The target is CheZ, a chemotaxis protein from Alphaproteobacteria, or possibly one domain of it. The site is a largely helical surface where leucines and valines lie among polar and charged side chains.

Target sequence: MNDRPDLSGIGEEELADFLAFQEKVRDTNINELTLLATDYLNHFNEIVMTLEMIPDMPELLEDAKEWHPKGYQEHMLDSTFSDRELAAEAYNHVPNKFRAPFEQTISQIDNLIATTIDRIEGDLAQGNMDLVRENATALSRVIQQLMDVAGGIINGSAKTMEQSEIDIMIG

Starting minibinder, 63 residues: SMYARFAEAGFTREQYERALDYLEALVMMLDEPEKVYSILRNLGVPERMIELFEDEIEEVYSQ

Predicted starting complex, target first:
Amino acid sequence: MNDRPDLSGIGEEELADFLAFQEKVRDTNINELTLLATDYLNHFNEIVMTLEMIPDMPELLEDAKEWHPKGYQEHMLDSTFSDRELAAEAYNHVPNKFRAPFEQTISQIDNLIATTIDRIEGDLAQGNMDLVRENATALSRVIQQLMDVAGGIINGSAKTMEQSEIDIMIG
Amino acid sequence: SMYARFAEAGFTREQYERALDYLEALVMMLDEPEKVYSILRNLGVPERMIELFEDEIEEVYSQ
Repeated sequence: MNDRPDLSGIGEEELADFLAFQEKVRDTNINELTLLATDYLNHFNEIVMTLEMIPDMPELLEDAKEWHPKGYQEHMLDSTFSDRELAAEAYNHVPNKFRAPFEQTISQIDNLIATTIDRIEGDLAQGNMDLVRENATALSRVIQQLMDVAGGIINGSAKTMEQSEIDIMIG
Repeated sequence: SMYARFAEAGFTREQYERALDYLEALVMMLDEPEKVYSILRNLGVPERMIELFEDEIEEVYSQ
């Protein structure tokens, strides 16, 4: 693939720091184009699956309520990812141009998960199972699409809403 | 209809319907229009399309 991230606008010192660190992650599971690893997204996979199951298994709401946001470096250090310590260190060298939109996307995912859990709890308390299913399905899909955005940032790509990209994100 | 404005701006019905699906899910769950706009932009919805939805989004939060 010849698509590389756009490095324009990164200050000279920050860019030099990033480029110097790239060599340390070559041949690892950390993406050298961004210094980010997709292993972090596994943090969200369990909660997304749980949310999708609640309409058929309402007792899983209590499991969902135990989920909490976890930062990138904390996740890596708590994980069994083979490059976990390097991934946590490399994060300090990710240019703000990539880290800021990445962290914004994670914040949006965290907020949507929390909001979905609260809404489903309320719907269950009212006995409105049609609404539980509607909210769990719709929000799980949006959350997964935001996870795809985060994955794109990790892989060094940015995408706009185009017919082919929309089809990929939805399907 | 609402789609006519989007078609005049050059958007297909499929693009309109997908953006509308995002919008409907987000306005059910979020308590501020600014959060909806921010997520739509992050999902790659073109700014021109977001502008065409502004009146509907603001109406939802004016209640």

However plausible they look, all structures and binding effects here are computed, not measured.

At the start, binder helix 2 meets the target through Tyr22, Ala25, Leu26, Met28 and Met29. Helix 3 adds hydrogen bonds from Ser38 and Asn42 and packing from Ile39 and Leu43. Residues numbered above 100 always belong to the target. Each variant is built on and compared with the parent, the best design so far.

What does L43D + M49I do? Predicted binding is much weaker, and no reliable complex emerges. The parent's Leu43 rests against target Gln145 and Leu146, while Met49 has no lasting contact. A carboxylate beside a leucine is the likelier problem, though the swaps are not tested separately.

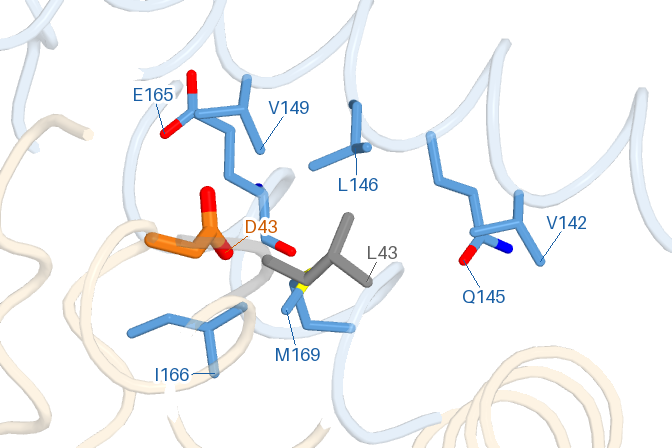
L43D near target Gln145 and Leu146, with the old side chain gray, the new one orange and target residues blue. Dashes in these pictures mark polar contacts in a single prediction; only those that persist from model to model count as bonds in the text.

How does A19L + I39L fare? The pair is predicted to impair binding. Leu19 only grazes target Met169 and Ile170. Leu39 keeps Leu146 but trades Gln108 and Leu112 for Val142. The binder shifts, and its Tyr22 loses a hydrogen bond to Gln145. Shape may matter at position 39, since leucine and isoleucine differ only in branching.

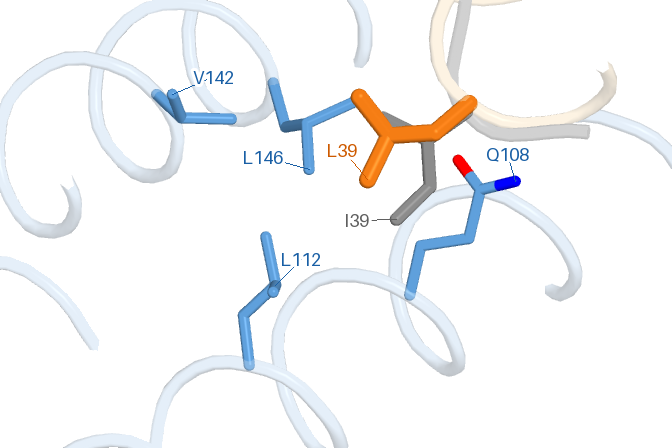
I39L among target Gln108, Leu112, Val142 and Leu146.

What about L43I + D55P? The modelled interaction gets stronger, and this variant becomes the parent. Ile43 keeps the leucine's partners, target Gln145 and Leu146, while position 55 has no steady contact before or after. The binder resettles, bringing Arg18 against Met169 and Leu26 against Val142. That added packing may explain the gain, but neither swap can be credited alone.

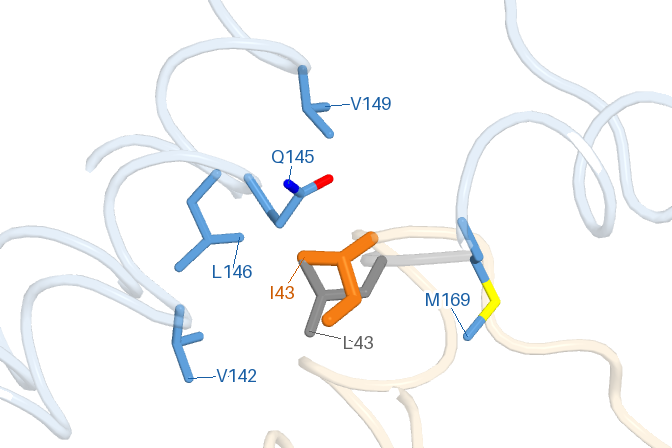
L43I beside target Val142, Gln145 and Leu146.

What happens with A25I? Predicted binding is weaker. Ala25 sits against target Ala138; isoleucine also reaches Val142, but binder Met28 loses its contact with Glu134. The bulkier side chain may hold the helices slightly apart.

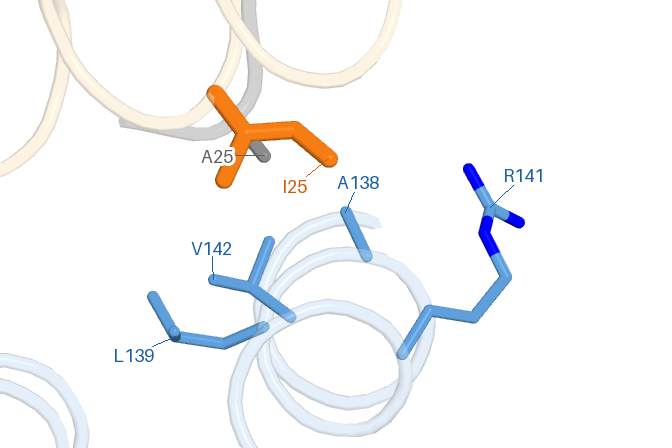
A25I facing target Ala138 and Val142.

How does I39R compare? It is predicted to impair binding severely, leaving no dependable placement for the binder. Ile39 nestles among target Gln108, Leu112 and Leu146, a mostly nonpolar patch that probably cannot accommodate a long, charged side chain.

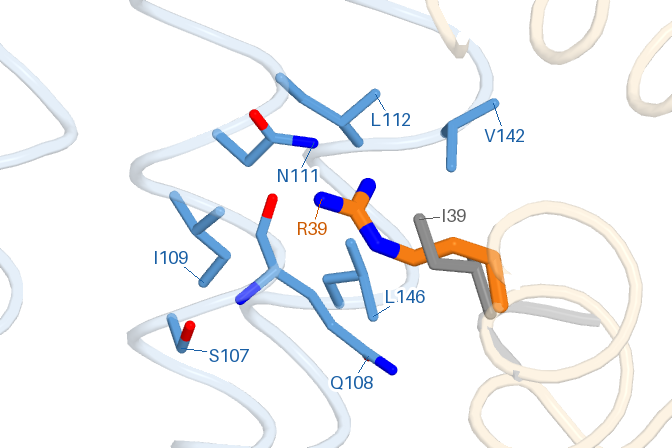
I39R overlaid on the parent's pose, near target Gln108, Leu112 and Leu146.

What follows from S38F? The modelled interaction gets much weaker, and the bound arrangement becomes uncertain. The parent's Ser38 hydrogen-bonds to target Gln108. Phenylalanine has no hydroxyl to make that bond, and its ring may crowd this polar spot.

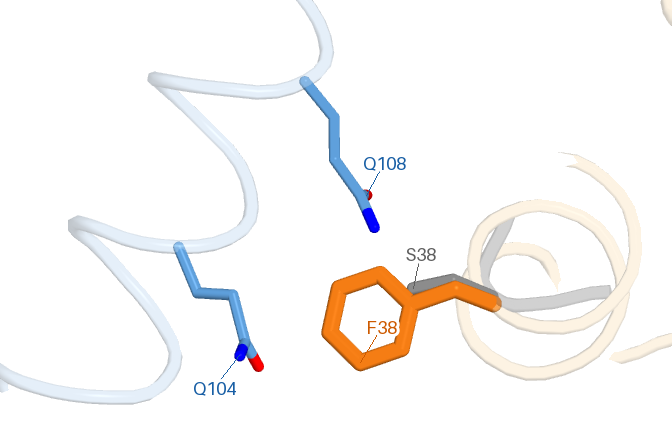
S38F beside target Gln104 and Gln108.

What is the effect of Q15Y + M29G? Predicted binding is far weaker, with no convincing complex. Binder Gln15 only skims the target's C-terminal end, whereas Met29 lies against Leu112, Thr116 and Asn135. Glycine removes that side chain and tends to destabilize helices, although the tyrosine may also contribute.

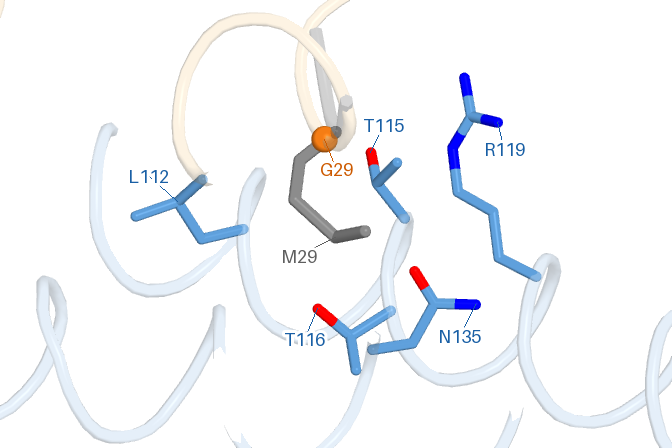
M29G overlaid on the parent's pose, near target Leu112, Thr116 and Asn135.

How does F11Q + L26I turn out? Predicted binding is about the same, so the parent stays. Gln11 gains a hydrogen bond to the backbone of target Asp167, and Ile26 touches Leu112 as well as Val142. However, the binder moves, and its Arg18, Met28 and Leu30 lose packing. Gains and losses may cancel.

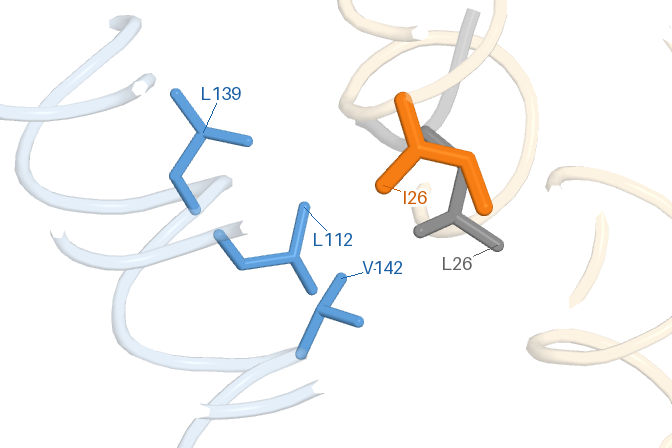
L26I among target Leu112, Leu139 and Val142.

What does A25K + I39E do? The pair is predicted to impair binding greatly, and the binder cannot be placed reliably. Charges replace the methyl group facing target Ala138 and the isoleucine facing Leu112 and Leu146. Stripping water from either charge is probably costly.

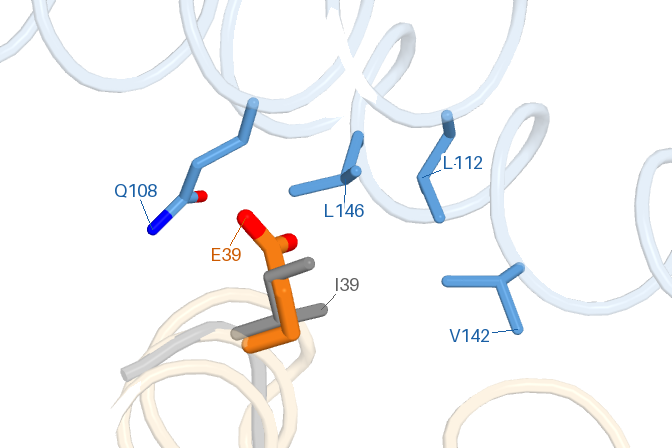
I39E overlaid on the parent's pose, near target Gln108, Leu112 and Leu146.

And A25T + I39V, at the same positions? The modelled interaction gets weaker. Thr25 reaches beyond target Ala138 to Leu139 and Val142, while the shorter Val39 loses Leu112. Elsewhere, binder Tyr22, Met29 and Ser38 gain contacts, but Leu26 and Met28 lose some. Crowding at 25 or underfilling at 39 could be responsible.

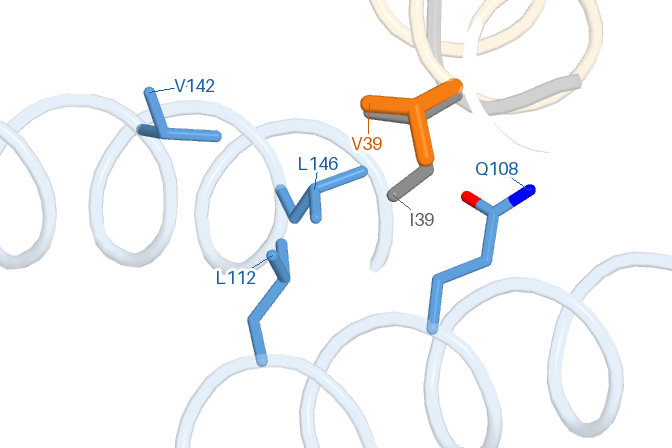
I39V among target Gln108, Leu112 and Leu146.

What comes of Q15Y + D21Y? Predicted binding is much weaker, with no well-defined complex. In the parent, Gln15 brushes target Ile166, Met169 and Ile170, and Asp21 brushes Arg141. Such light contacts explain little, though the rings may not fit, or a charge attraction to Arg141 may be lost. Both variants containing Q15Y fare poorly, but neither isolates it.

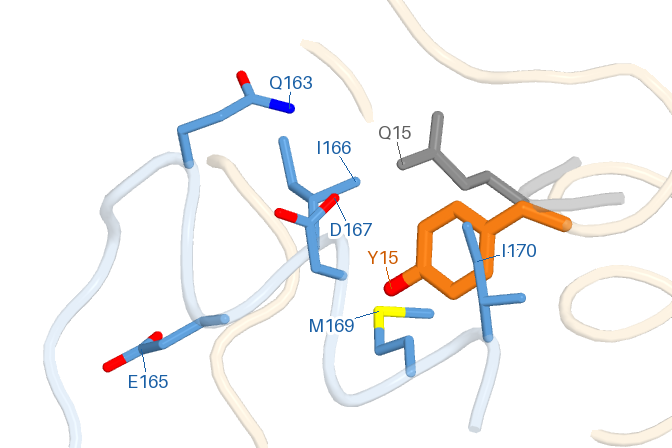
Q15Y overlaid on the parent's pose, near target Ile166, Met169 and Ile170.

How does N42D fare? It is predicted to impair binding sharply, and no trustworthy pose remains. Binder Asn42 hydrogen-bonds to target Thr105 and Gln108 and leans on Leu146. Aspartate is nearly the same shape, so the likely causes are the lost hydrogen-bond donor and a new charge beside the leucine.

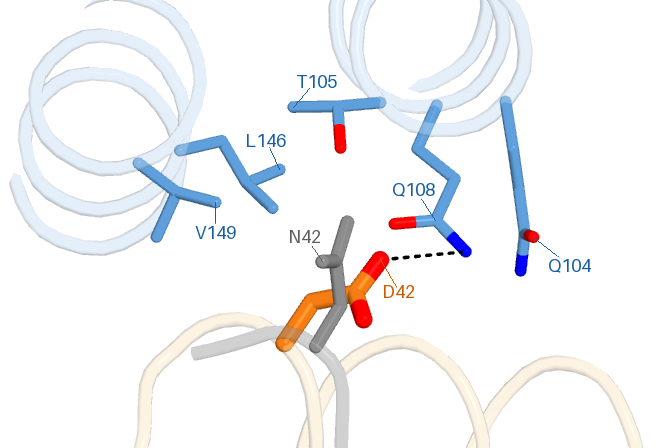
N42D beside target Thr105, Gln108 and Leu146.

What about M29V? It is predicted to improve binding and joins L43I + D55P in the parent. Methionine's contacts with target Leu112, Thr116 and Asn135 give way to valine's with Thr115, Arg119 and Leu139. Binder Ala25 moves from Ala138 to Leu139, and Tyr22 leaves Gln145 and picks up Val142. The compact side chain may seat helix 2 better, enough to outweigh Tyr22's lost hydrogen bond and the approach of binder Arg18 to the like-charged Arg141.

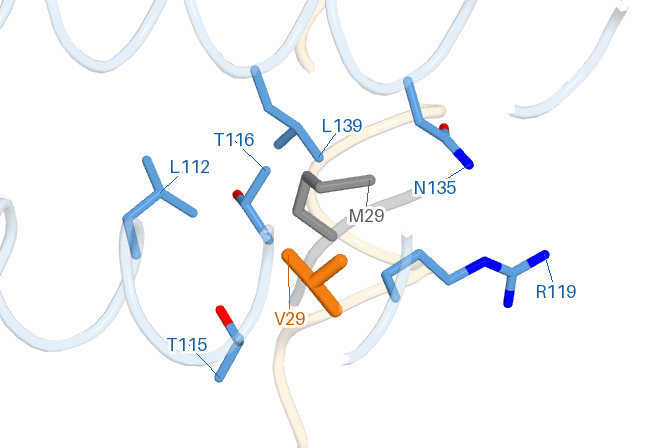
M29V among target Thr115, Arg119 and Leu139.

What happens with Y3W? Predicted binding is essentially unchanged, and the swap is not kept. Neither ring at this helix 1 position holds a contact with the target. Elsewhere, binder Tyr22 gains packing with Met169 while Arg18 loses it with Ile170.

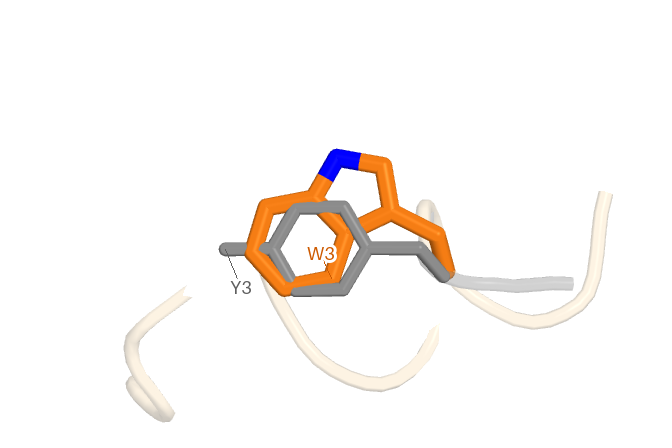
Y3W, with no target residue near enough to draw.

How does M28V + L30R compare? The modelled interaction gets far weaker, with no credible bound arrangement. The parent's Met28 lies against target Arg119 and Leu131, and its loop residue Leu30 lightly touches Asn111 and Thr115. Either the shorter reach at 28 or the charge at 30 could matter.

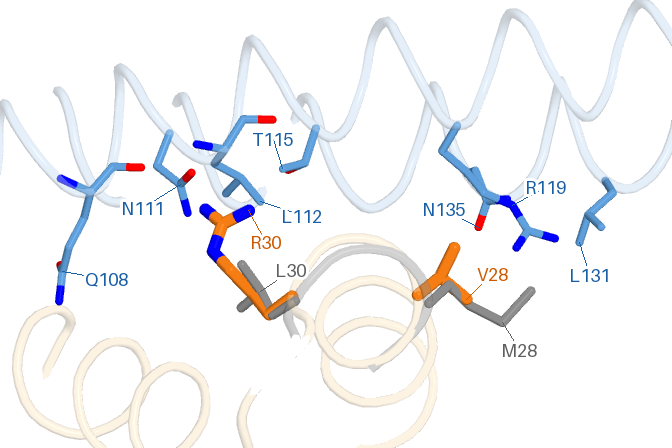
M28V + L30R overlaid on the parent's pose, near target Asn111, Thr115, Arg119 and Leu131.

What does L30R do alone? Predicted binding is again far weaker and the pose uncertain, so this swap suffices, and the effect of M28V remains unknown. Leu30's faint contacts hardly account for the loss. Arginine may bring too much length and charge close to target Leu112.

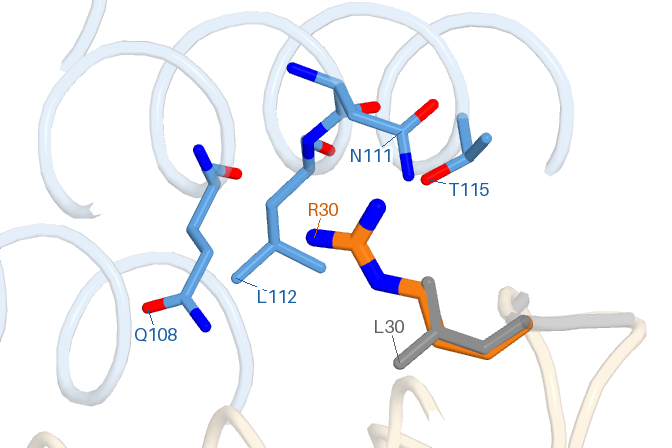
L30R overlaid on the parent's pose, near target Asn111, Leu112 and Thr115.

What is the effect of G44N? The modelled interaction holds steady, and the parent is retained. Gly44, in a binder loop, just reaches target Glu165 and Ile168. Asparagine settles against Ile168, but that contact apparently adds little.

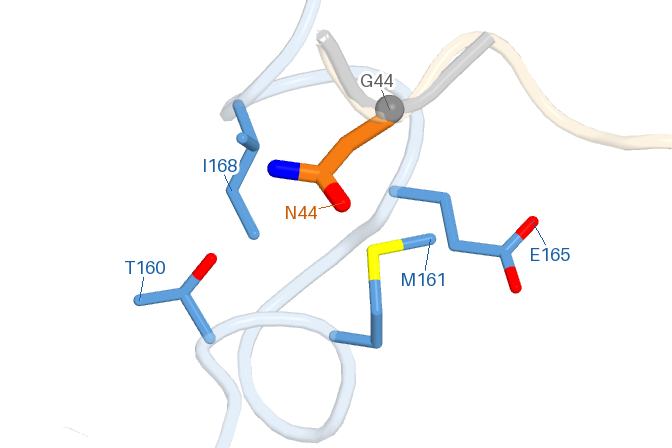
G44N near target Glu165 and Ile168.

How does N42I turn out? Predicted binding is weaker. Isoleucine keeps the contact with target Leu146 but cannot hydrogen-bond to Thr105 or Gln108. The binder shifts, loosening its Arg18 from Ile170 and Tyr22 from Arg141. The loss is smaller than with aspartate, suggesting that this spot prefers an amide and tolerates a nonpolar group better than a negative charge.

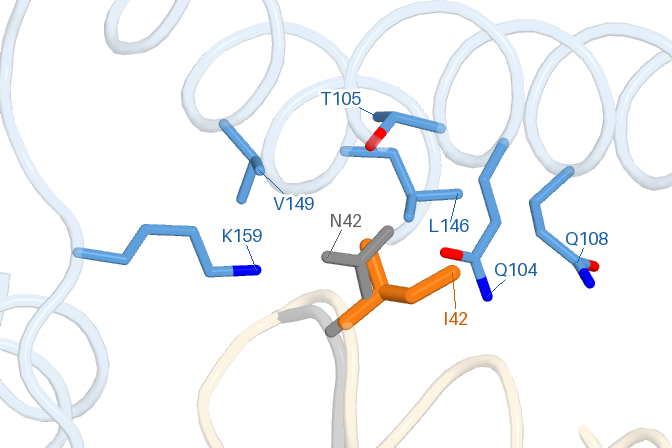
N42I beside target Thr105, Gln108 and Leu146.

What follows from I43K? It is predicted to impair binding heavily, leaving the binder's position unresolved. Ile43 rests on target Gln145 and Leu146. Together with the variant carrying L43D, this suggests that the patch disfavors charge of either sign.

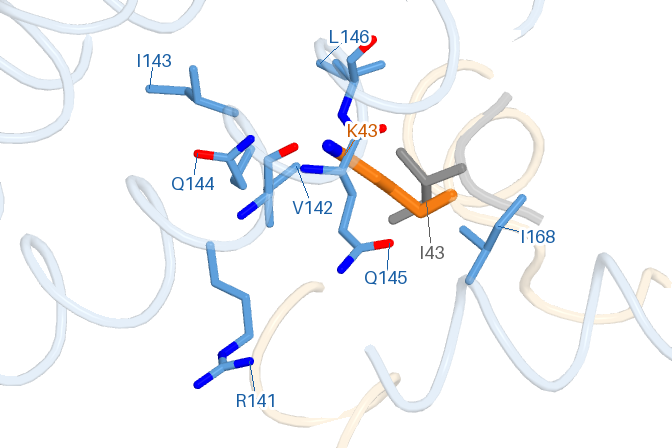
I43K overlaid on the parent's pose, near target Val142, Gln145 and Leu146.

The best design overall carries M29V + L43I + D55P. Its predicted binding is much stronger than that of the start, and its interface is modelled with confidence.

Final sequence: SMYARFAEAGFTREQYERALDYLEALVMVLDEPEKVYSILRNIGVPERMIELFEPEIEEVYSQ

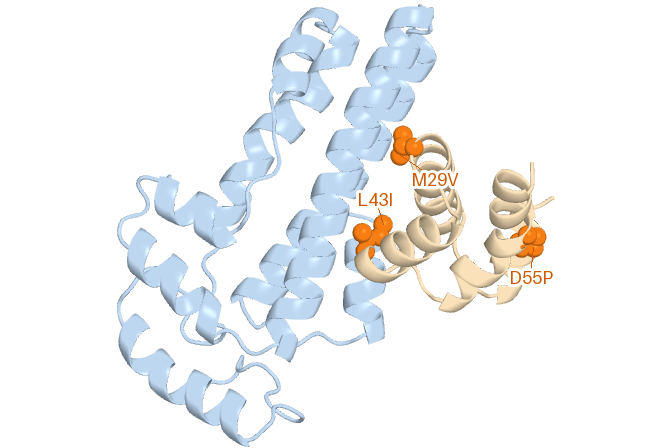
The final complex, with the target pale blue, the binder pale orange and the side chains changed by M29V + L43I + D55P as orange spheres.

The predictions favor a binder whose helices 2 and 3 lay closely fitting nonpolar side chains over target Leu112, Leu139, Val142 and Leu146. On helix 2, that means a small alanine at 25, leucine or perhaps isoleucine at 26, and a compact valine at 29, the only swap predicted to improve binding on its own. Tyr22 and Met28 add packing, and Arg18 hydrogen-bonds to the backbone of target Met169 and Ile170. On helix 3, isoleucine is favored at 39 and, alongside Pro55, at 43. Small, neutral polar side chains suit 38 and 42, where serine and asparagine between them hydrogen-bond to target Gln104, Thr105 and Gln108.

The predictions disfavor charge at binder positions 39 and 43, arginine at 30, aspartate or isoleucine at 42, and bulk at 25 or 38. Swaps at 3 and 44 make little difference. Across this site, fit and matching polarity appear to count for more than extra contacts.